The binder covers a largely helical surface of a DUF6841 domain-containing protein from Chloroflexota, where glutamates sit among hydrophobic side chains, bordered by a strand and loops. The binder is a nanobody, numbered sequentially along its chain. All structures and outcomes here come from computation, not measurement.

Target: MTDSEKQAIEAALFWNEEGFNKRDRNISVDLMHFPHIRLWNNQFSVFNSAEEFLTGFDLQTKKLKQEGWTHTVTKEIKAVQYDDSKVHLLLLQSRRNKHDVEIENFQTLWIMTKIDGKWGIKFRSSFVAGASQISETTI

Starting binder: EVQLVESGGGLVQAGGSLGLSCSASGLTDSFLLMGWYRQAPGKQREFVARIFSSGYISYADTVKGRFTISRDNAKNTVYLQMNSLKPEDTAVYYCSSMDFNVKEYWGQGTLVTVSS

The predicted pose of the binder on its target:
Amino acid sequence: MTDSEKQAIEAALFWNEEGFNKRDRNISVDLMHFPHIRLWNNQFSVFNSAEEFLTGFDLQTKKLKQEGWTHTVTKEIKAVQYDDSKVHLLLLQSRRNKHDVEIENFQTLWIMTKIDGKWGIKFRSSFVAGASQISETTI
Amino acid sequence: EVQLVESGGGLVQAGGSLGLSCSASGLTDSFLLMGWYRQAPGKQREFVARIFSSGYISYADTVKGRFTISRDNAKNTVYLQMNSLKPEDTAVYYCSSMDFNVKEYWGQGTLVTVSS
């Protein structure tokens, strides 16, 4: 496994564990590269900045908690295409409740980029059925 | 085969200190992260601390300021320095690690007993 693969995988897992799961606003945007693009329900959402990314953050947190969510486990992660500055990750993730019982599992594709020596998430295409982050930008 | 071997458990008085270590073998690459969990009798296993290969560290709120995790990436070894120990810290402490395929590995556990 190359250094690019390892560094991209670590950045992705770190974002999930320390940003997403802890609902930490600062870490959540620190590991994003902007513009950040999400494909969900056959629609693109574009987040042009940390401010735009955070606009729906609290609503997403509320919806996640309403579903009984407390944390997401990454069950599988694989770098399928990569070079020194970009890594395509296939992930299998599991949303779980406070008893560590699976609520939903889903596949997602993340594109990690290295910009100015820092790996971040540039793109996510998710098959998740539950609470999803959606920007107000309609494309 | 990946193996995690813990050492350093034992009996200590409240207010005392104890250091744990965990050595990993059987992998050719470093781990993505290594950490410590603990399980007190009749309770669920709980997160204590973890360290990523990049050096980022996370602690459970109940141990912040008292426990320190560190890692020697070259040796695939993680350490847990436990200070200001309380009877509530009594538990079996488990070393854990995650590889870059997010496969988890667990040690056999080492008992830490904190007497009042």
């Amino acid at each position: 496994m190359t250094d690019s693969e390892k560094q991209a995988i670590e950045a992705a897992l770190f974002w999930n564990e320390e940003g997403f799961n802890k609902r930490d606003r600062n870490i959540s945007v620190d590991l994003m590269h902007f513009p950040h693009i999400r494909l969900w329900n056959n629609q693109f959402s574009v987040f042009n900045s940390a401010e735009e990314f955070l606009t729906g953050f609290d609503l997403q947190t509320k919806k996640l908690k309403q579903e009984g969510w407390t944390h997401t486990v990454t069950k599988e992660i694989k770098a399928v295409q990569y070079d020194d500055s970009k890594v395509h990750l296939l992930l299998l993730q599991s949303r779980r409740n406070k008893h560590d019982v699976e609520i939903e599992n889903f596949q997602t594709l993340w594109i990690m980029t290295k910009i100015d020596g820092k790996w971040g998430i540039k793109f996510r295409s998710s098959f998740v059925a539950g609470a999803s982050q959606i920007s107000e930008t309609t494309i | 085969e990946v193996q995690l071997v813990e050492s350093g458990g034992g009996l200590v008085q409240a207010g005392g200190s104890l250091g744990l270590s965990c050595s990993a073998s059987g992998l050719t690459d470093s781990f993505l992260l290594m950490g410590w969990y603990r399980q007190a009798p009749g309770k669920q296993r709980e997160f204590v601390a973890r360290i990523f290969s990049s050096g980022y560290i996370s602690y459970a709120d109940t141990v912040k300021g008292r426990f320190t995790i560190s890692r020697d990436n070259a040796k695939n070894t993680v350490y847990l320095q436990m200070n200001s120990l309380k009877p509530e810290d009594t538990a079996v402490y488990y070393c854990s690690s995650m590889d870059f395929n997010v496969k988890e590995y667990w040690g056999q556990g080492t008992l830490v007993t904190v007497s009042s």

At the start, the binder's CDR1 meets target K6, I9, E10 and L13. CDR2 faces target E10, F14, E17, E18 and K22, while CDR3 stretches from the target's M1 to its strand around E76. Every edit is in the binder.

## Candidate 1: positions 53 and 58

Q: Does S53T+S58I bind more tightly or more loosely than the starting design?

A: More loosely, by prediction. In CDR2, T53 gives up serine's hydrogen bond to target E10, and I58 trades hydrogen bonds to target E18 and K22 for packing against F14 and E18. Binder R50, F52 and Y56 all lose their E18 contacts. Either edit could be responsible, and neither is kept.

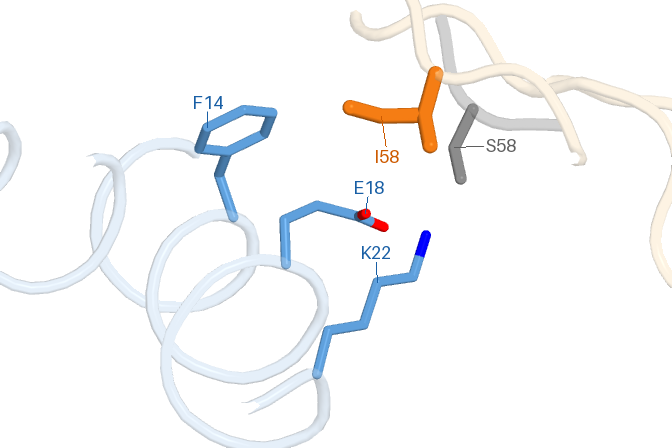
S58I beside target F14, E18 and K22, with the old side chain gray, the new one orange and target residues blue. Only one of the repeated predictions is pictured each time, with dashes for its possible hydrogen bonds; the discussion ignores those that don't recur across predictions.

## Candidate 2: position 32

Q: Does L32V hold on to the target more tightly?

A: In the model, yes. This CDR1 leucine lies against target I9, E10 and L13, and valine keeps only E10 and L13. The contacts don't explain the gain, though a shorter side chain may fit more comfortably. This becomes the best design so far, and V32 carries forward.

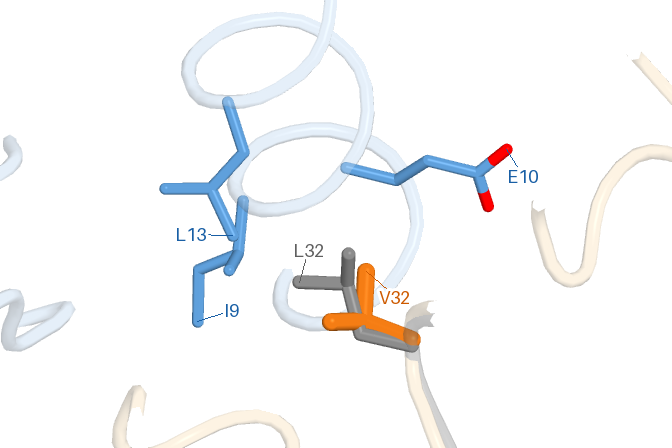
L32V beside target I9, E10 and L13.

## Candidate 3: positions 30 and 52

Q: After S30A+F52L, does the binder bind more or less avidly?

A: Less avidly, the prediction says. S30 in CDR1 only grazes target K6, so alanine has little to lose. In CDR2, L52 retains phenylalanine's contacts with target E10 and F14 but not E18, and binder S58 loses its hydrogen bond to E18. The missing ring is a plausible but unproven cause. Both edits are dropped.

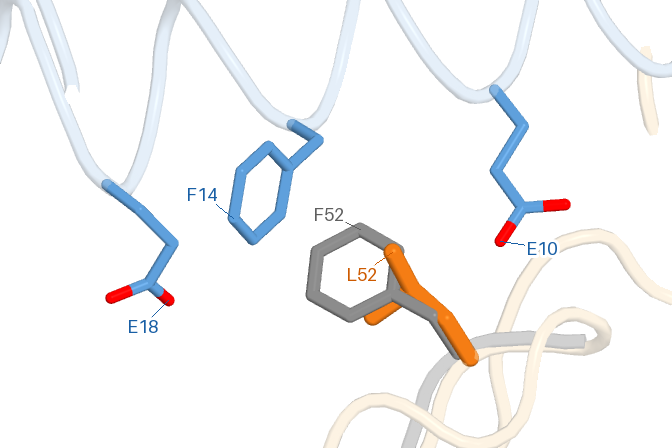
F52L beside target E10, F14 and E18.

## Candidate 4: positions 58 and 102

Q: Is S58H+V102L tighter or looser than the best design so far?

A: Far looser, as modelled. H58 still hydrogen-bonds to target E18 but lets go of K22, and binder F52 comes off E18. In CDR3, L102 adds target T74 to valine's L13, E76 and I77. Both side chains grow, so crowding is possible at either. Neither stays.

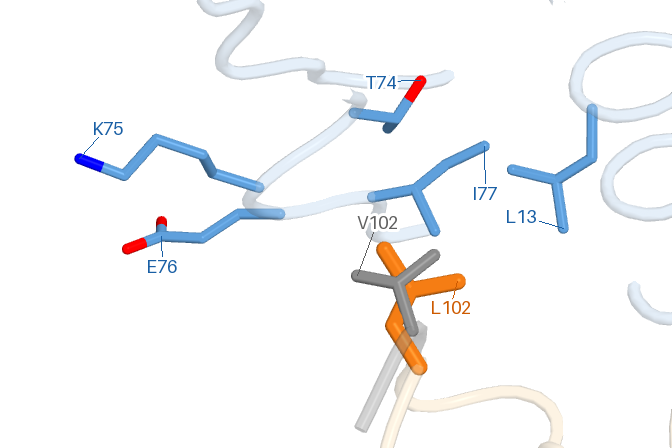
V102L beside target L13 and strand residues T74 to I77.

## Candidate 5: position 102

Q: Does V102I strengthen the grip?

A: Seemingly not; the predicted grip stays similar. Isoleucine keeps target E76 and I77 and exchanges L13 for K75, while binder M98 picks up L13. The hydrophobic contact seems merely redistributed, and V102 remains.

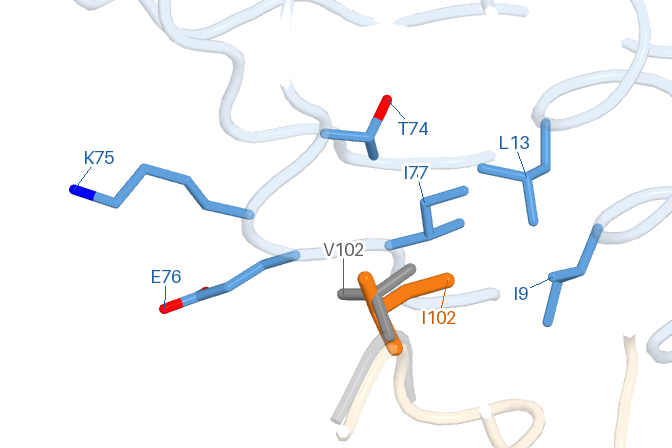
V102I beside target I9, L13 and T74 to I77.

## Candidate 6: position 32

Q: With V32E, is binding more or less avid?

A: Much less avid, in the model. Glutamate touches target E10 and L13 as valine does, but brings a negative charge close to E10. Repulsion and the cost of partly burying a carboxylate probably explain the drop. V32 stays.

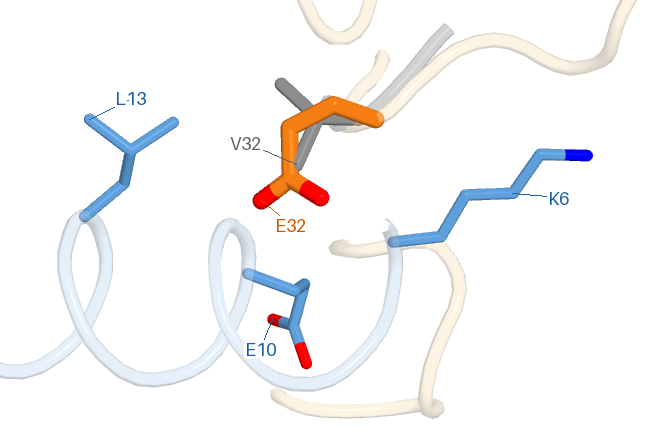
V32E beside target K6, E10 and L13.

## Candidate 7: position 101

Q: Does N101W bind more tightly or more loosely?

A: Neither; it is predicted to bind about as well. This CDR3 asparagine hardly reaches target M1, whereas tryptophan rests against it. Contact with a chain end, often a mobile spot, may be worth little. The edit is not adopted.

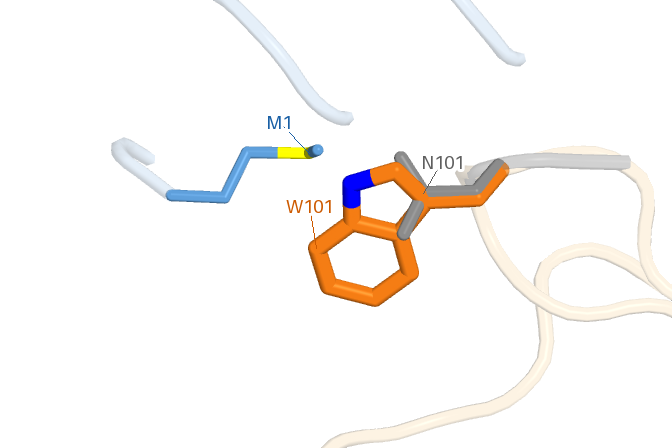
N101W beside target M1.

## Candidate 8: positions 56 and 102

Q: Does Y56D+V102I hold the target more firmly?

A: No, the computed grip loosens. In CDR2, D56 keeps tyrosine's contact with target F14, loses E18 and puts a negative charge near E10. Binder F52 also leaves E18 and gains L13. I102 touches the same residues as valine and is about neutral alone, so suspicion falls on the aspartate. Both are discarded.

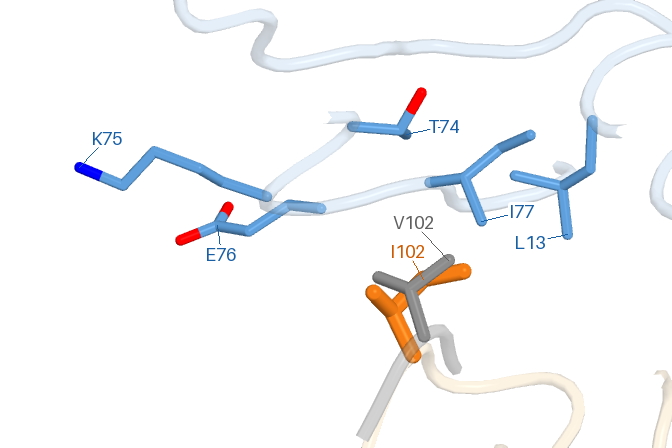
V102I beside target L13 and T74 to I77.

## Candidate 9: position 30

Q: After S30N, does the binder bind more or less avidly?

A: Apparently neither; modelled binding looks unchanged. Serine just brushes target K6, and asparagine finds no lasting partner, suggesting a peripheral position. S30 remains.

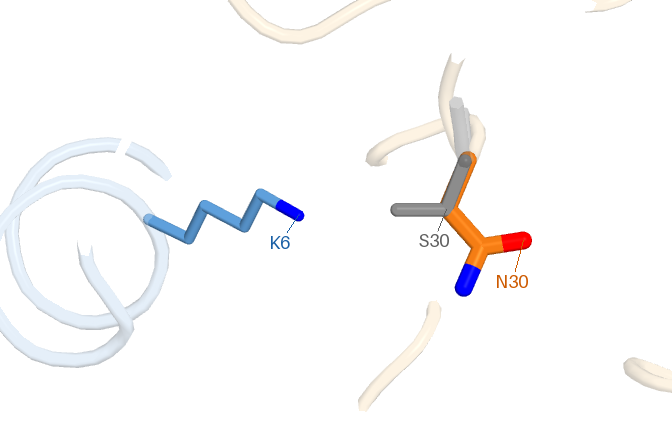
S30N beside target K6.

## Candidate 10: position 56

Q: Is Y56H a tighter or looser binder?

A: About the same, by prediction. Histidine stays against target F14, but both it and binder F52 lose E18. Those contacts therefore look dispensable, which strengthens the case that charge is aspartate's problem here. Y56 is retained.

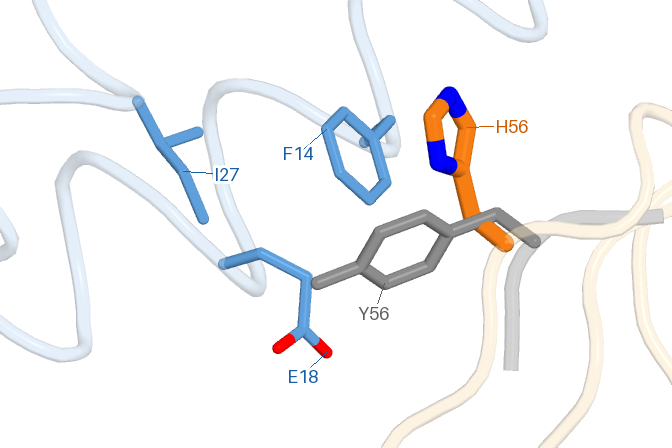
Y56H beside target F14, E18 and I27.

## Candidate 11: positions 53 and 58

Q: Does S53T+S58T hold on more tightly?

A: Seemingly not; its predicted grip loosens. T53 again lacks serine's hydrogen bond to target E10. T58 keeps the bond to target E18 but not K22, and binder F52 and Y56 lose E18. Even an added methyl group may be awkward at one of these sites. Both serines stay.

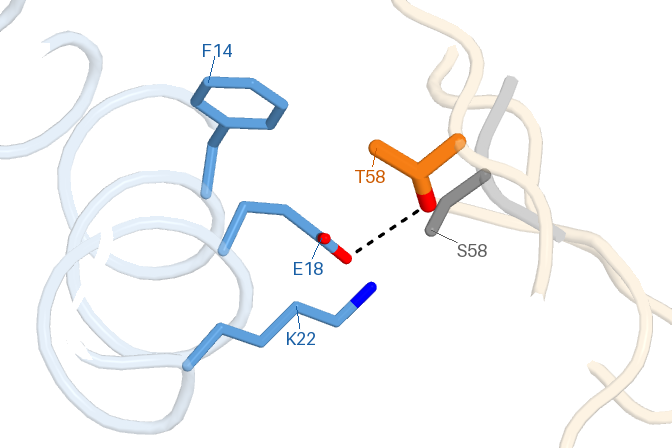
S58T beside target F14, E18 and K22.

## Candidate 12: positions 29 and 54

Q: Does D29S+S54V bind more or less avidly?

A: Far less avidly, according to the model. In CDR1, S29 forfeits aspartate's salt bridge with target K6. In CDR2, V54 keeps a backbone hydrogen bond to target E10 but replaces the hydroxyl's bond with packing. Binder S53 gains a backbone bond to E10, and F52 loses E18. Either lost polar contact could be costly, and neither edit is kept.

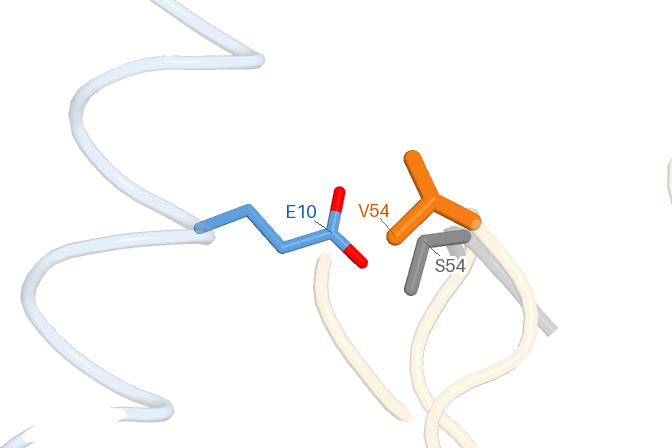
S54V beside target E10.

## Candidate 13: positions 29 and 100

Q: Is D29L+F100M tighter or looser than the best design so far?

A: Predicted to be far looser. L29 offers target K6 a backbone hydrogen bond in place of the salt bridge, while M100 in CDR3 covers target M1, K6 and I9 as phenylalanine does. The whole binder shifts: its L33 and Y37 reach target E10 and E18, but V32 leaves L13 and R50 loses its salt bridges with E17 and E18. Two steep drops now involve removing D29, though never alone. The pair is dropped.

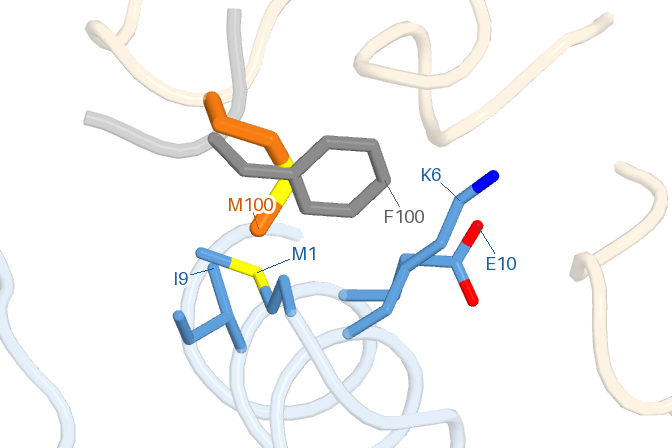
F100M beside target M1, K6, I9 and E10.

## Candidate 14: position 56

Q: Does Y56R hold on to the target more tightly?

A: Yes, in the prediction. Arginine keeps target F14, gives up E18 and forms a salt bridge with E10. Binder S53's hydrogen bond and S54's backbone bond to E10 disappear, though S54 now packs against it. With aspartate unfavorable and histidine neutral here, complementary charge is the likely benefit. R56 joins V32 in the best design so far.

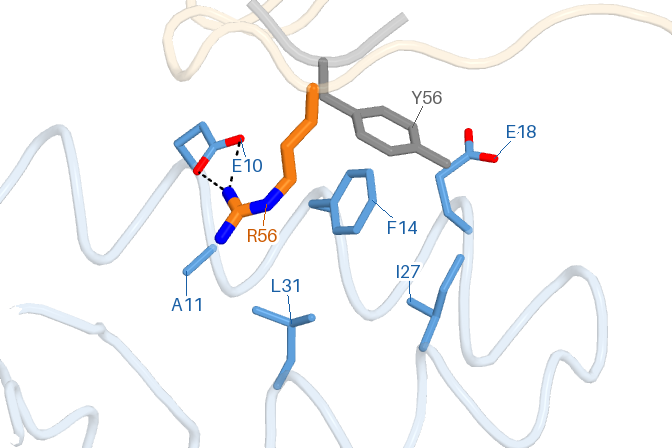
Y56R beside target E10, A11, F14, E18, I27 and L31.

## Candidate 15: positions 53 and 58

Q: After S53N+S58F, is binding more or less avid?

A: Less avid, as computed. N53, like the serine now, only skims target E10. F58 swaps hydrogen bonds to target E18 and K22 for packing against F14, E18 and I27. Binder S54 trades its packing on E10 for a backbone bond, and R56 loses its salt bridge, perhaps displaced by the ring. Neither edit carries forward.

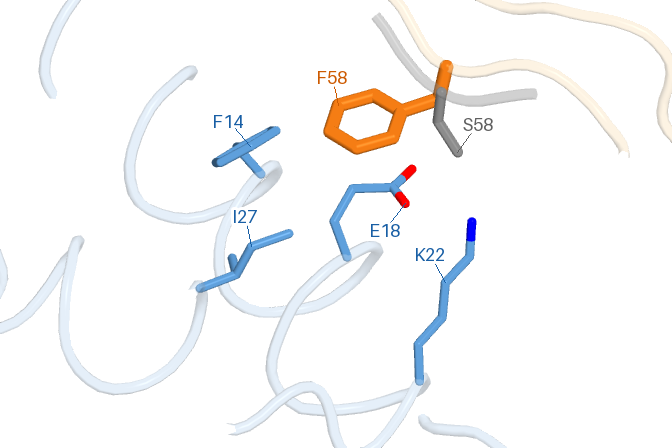
S58F beside target F14, E18, K22 and I27.

## Candidate 16: positions 58 and 100

Q: Does S58G+F100Y bind more tightly or more loosely?

A: More tightly, the model predicts. G58 surrenders serine's hydrogen bonds to target E18 and K22, and Y100 keeps phenylalanine's contacts with target M1, K6 and I9. Binder Y59 gains a backbone hydrogen bond to K22, while R50 settles against E17 and F52 against L13. Glycine may let CDR2 sit closer, but the credit cannot be divided. Both edits are kept.

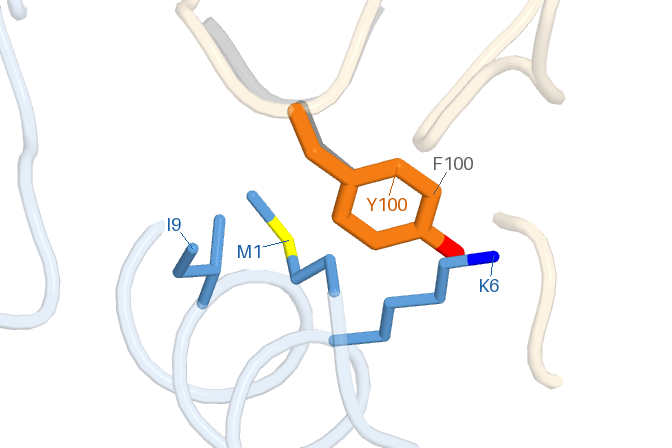
F100Y beside target M1, K6 and I9.

## What this target wants

The best design overall carries L32V+Y56R+S58G+F100Y. It is predicted to bind far better than the start, with a confidently modelled interface.

Final binder: EVQLVESGGGLVQAGGSLGLSCSASGLTDSFVLMGWYRQAPGKQREFVARIFSSGRIGYADTVKGRFTISRDNAKNTVYLQMNSLKPEDTAVYYCSSMDYNVKEYWGQGTLVTVSS

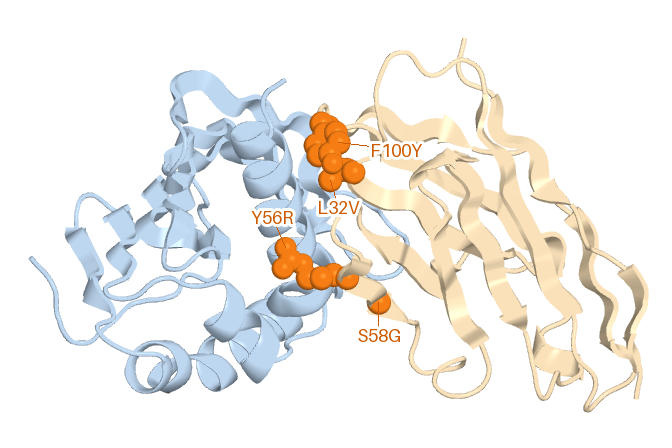
The final complex, with the target pale blue, the binder pale orange and side chains that differ from the start as orange spheres.

The predictions favor complementary charges along the target's helix: binder D29 against K6, R50 against E17 and E18, and R56 against E10, which also accepts a hydrogen bond from binder S54.

Around those charges they favor a compact hydrophobic residue at binder position 32, aromatic rings at 52 and 100, and valine or isoleucine at 102, together covering target M1, I9, L13, F14 and I77. Position 58 seems best kept small, since every candidate that enlarges it fares worse, although always alongside another edit.

The predictions argue against negative charge near target E10, whether from binder position 32 or 56, and suggest leaving D29 in place. Extra contact at the rim, as at binder position 101, brings no clear predicted gain.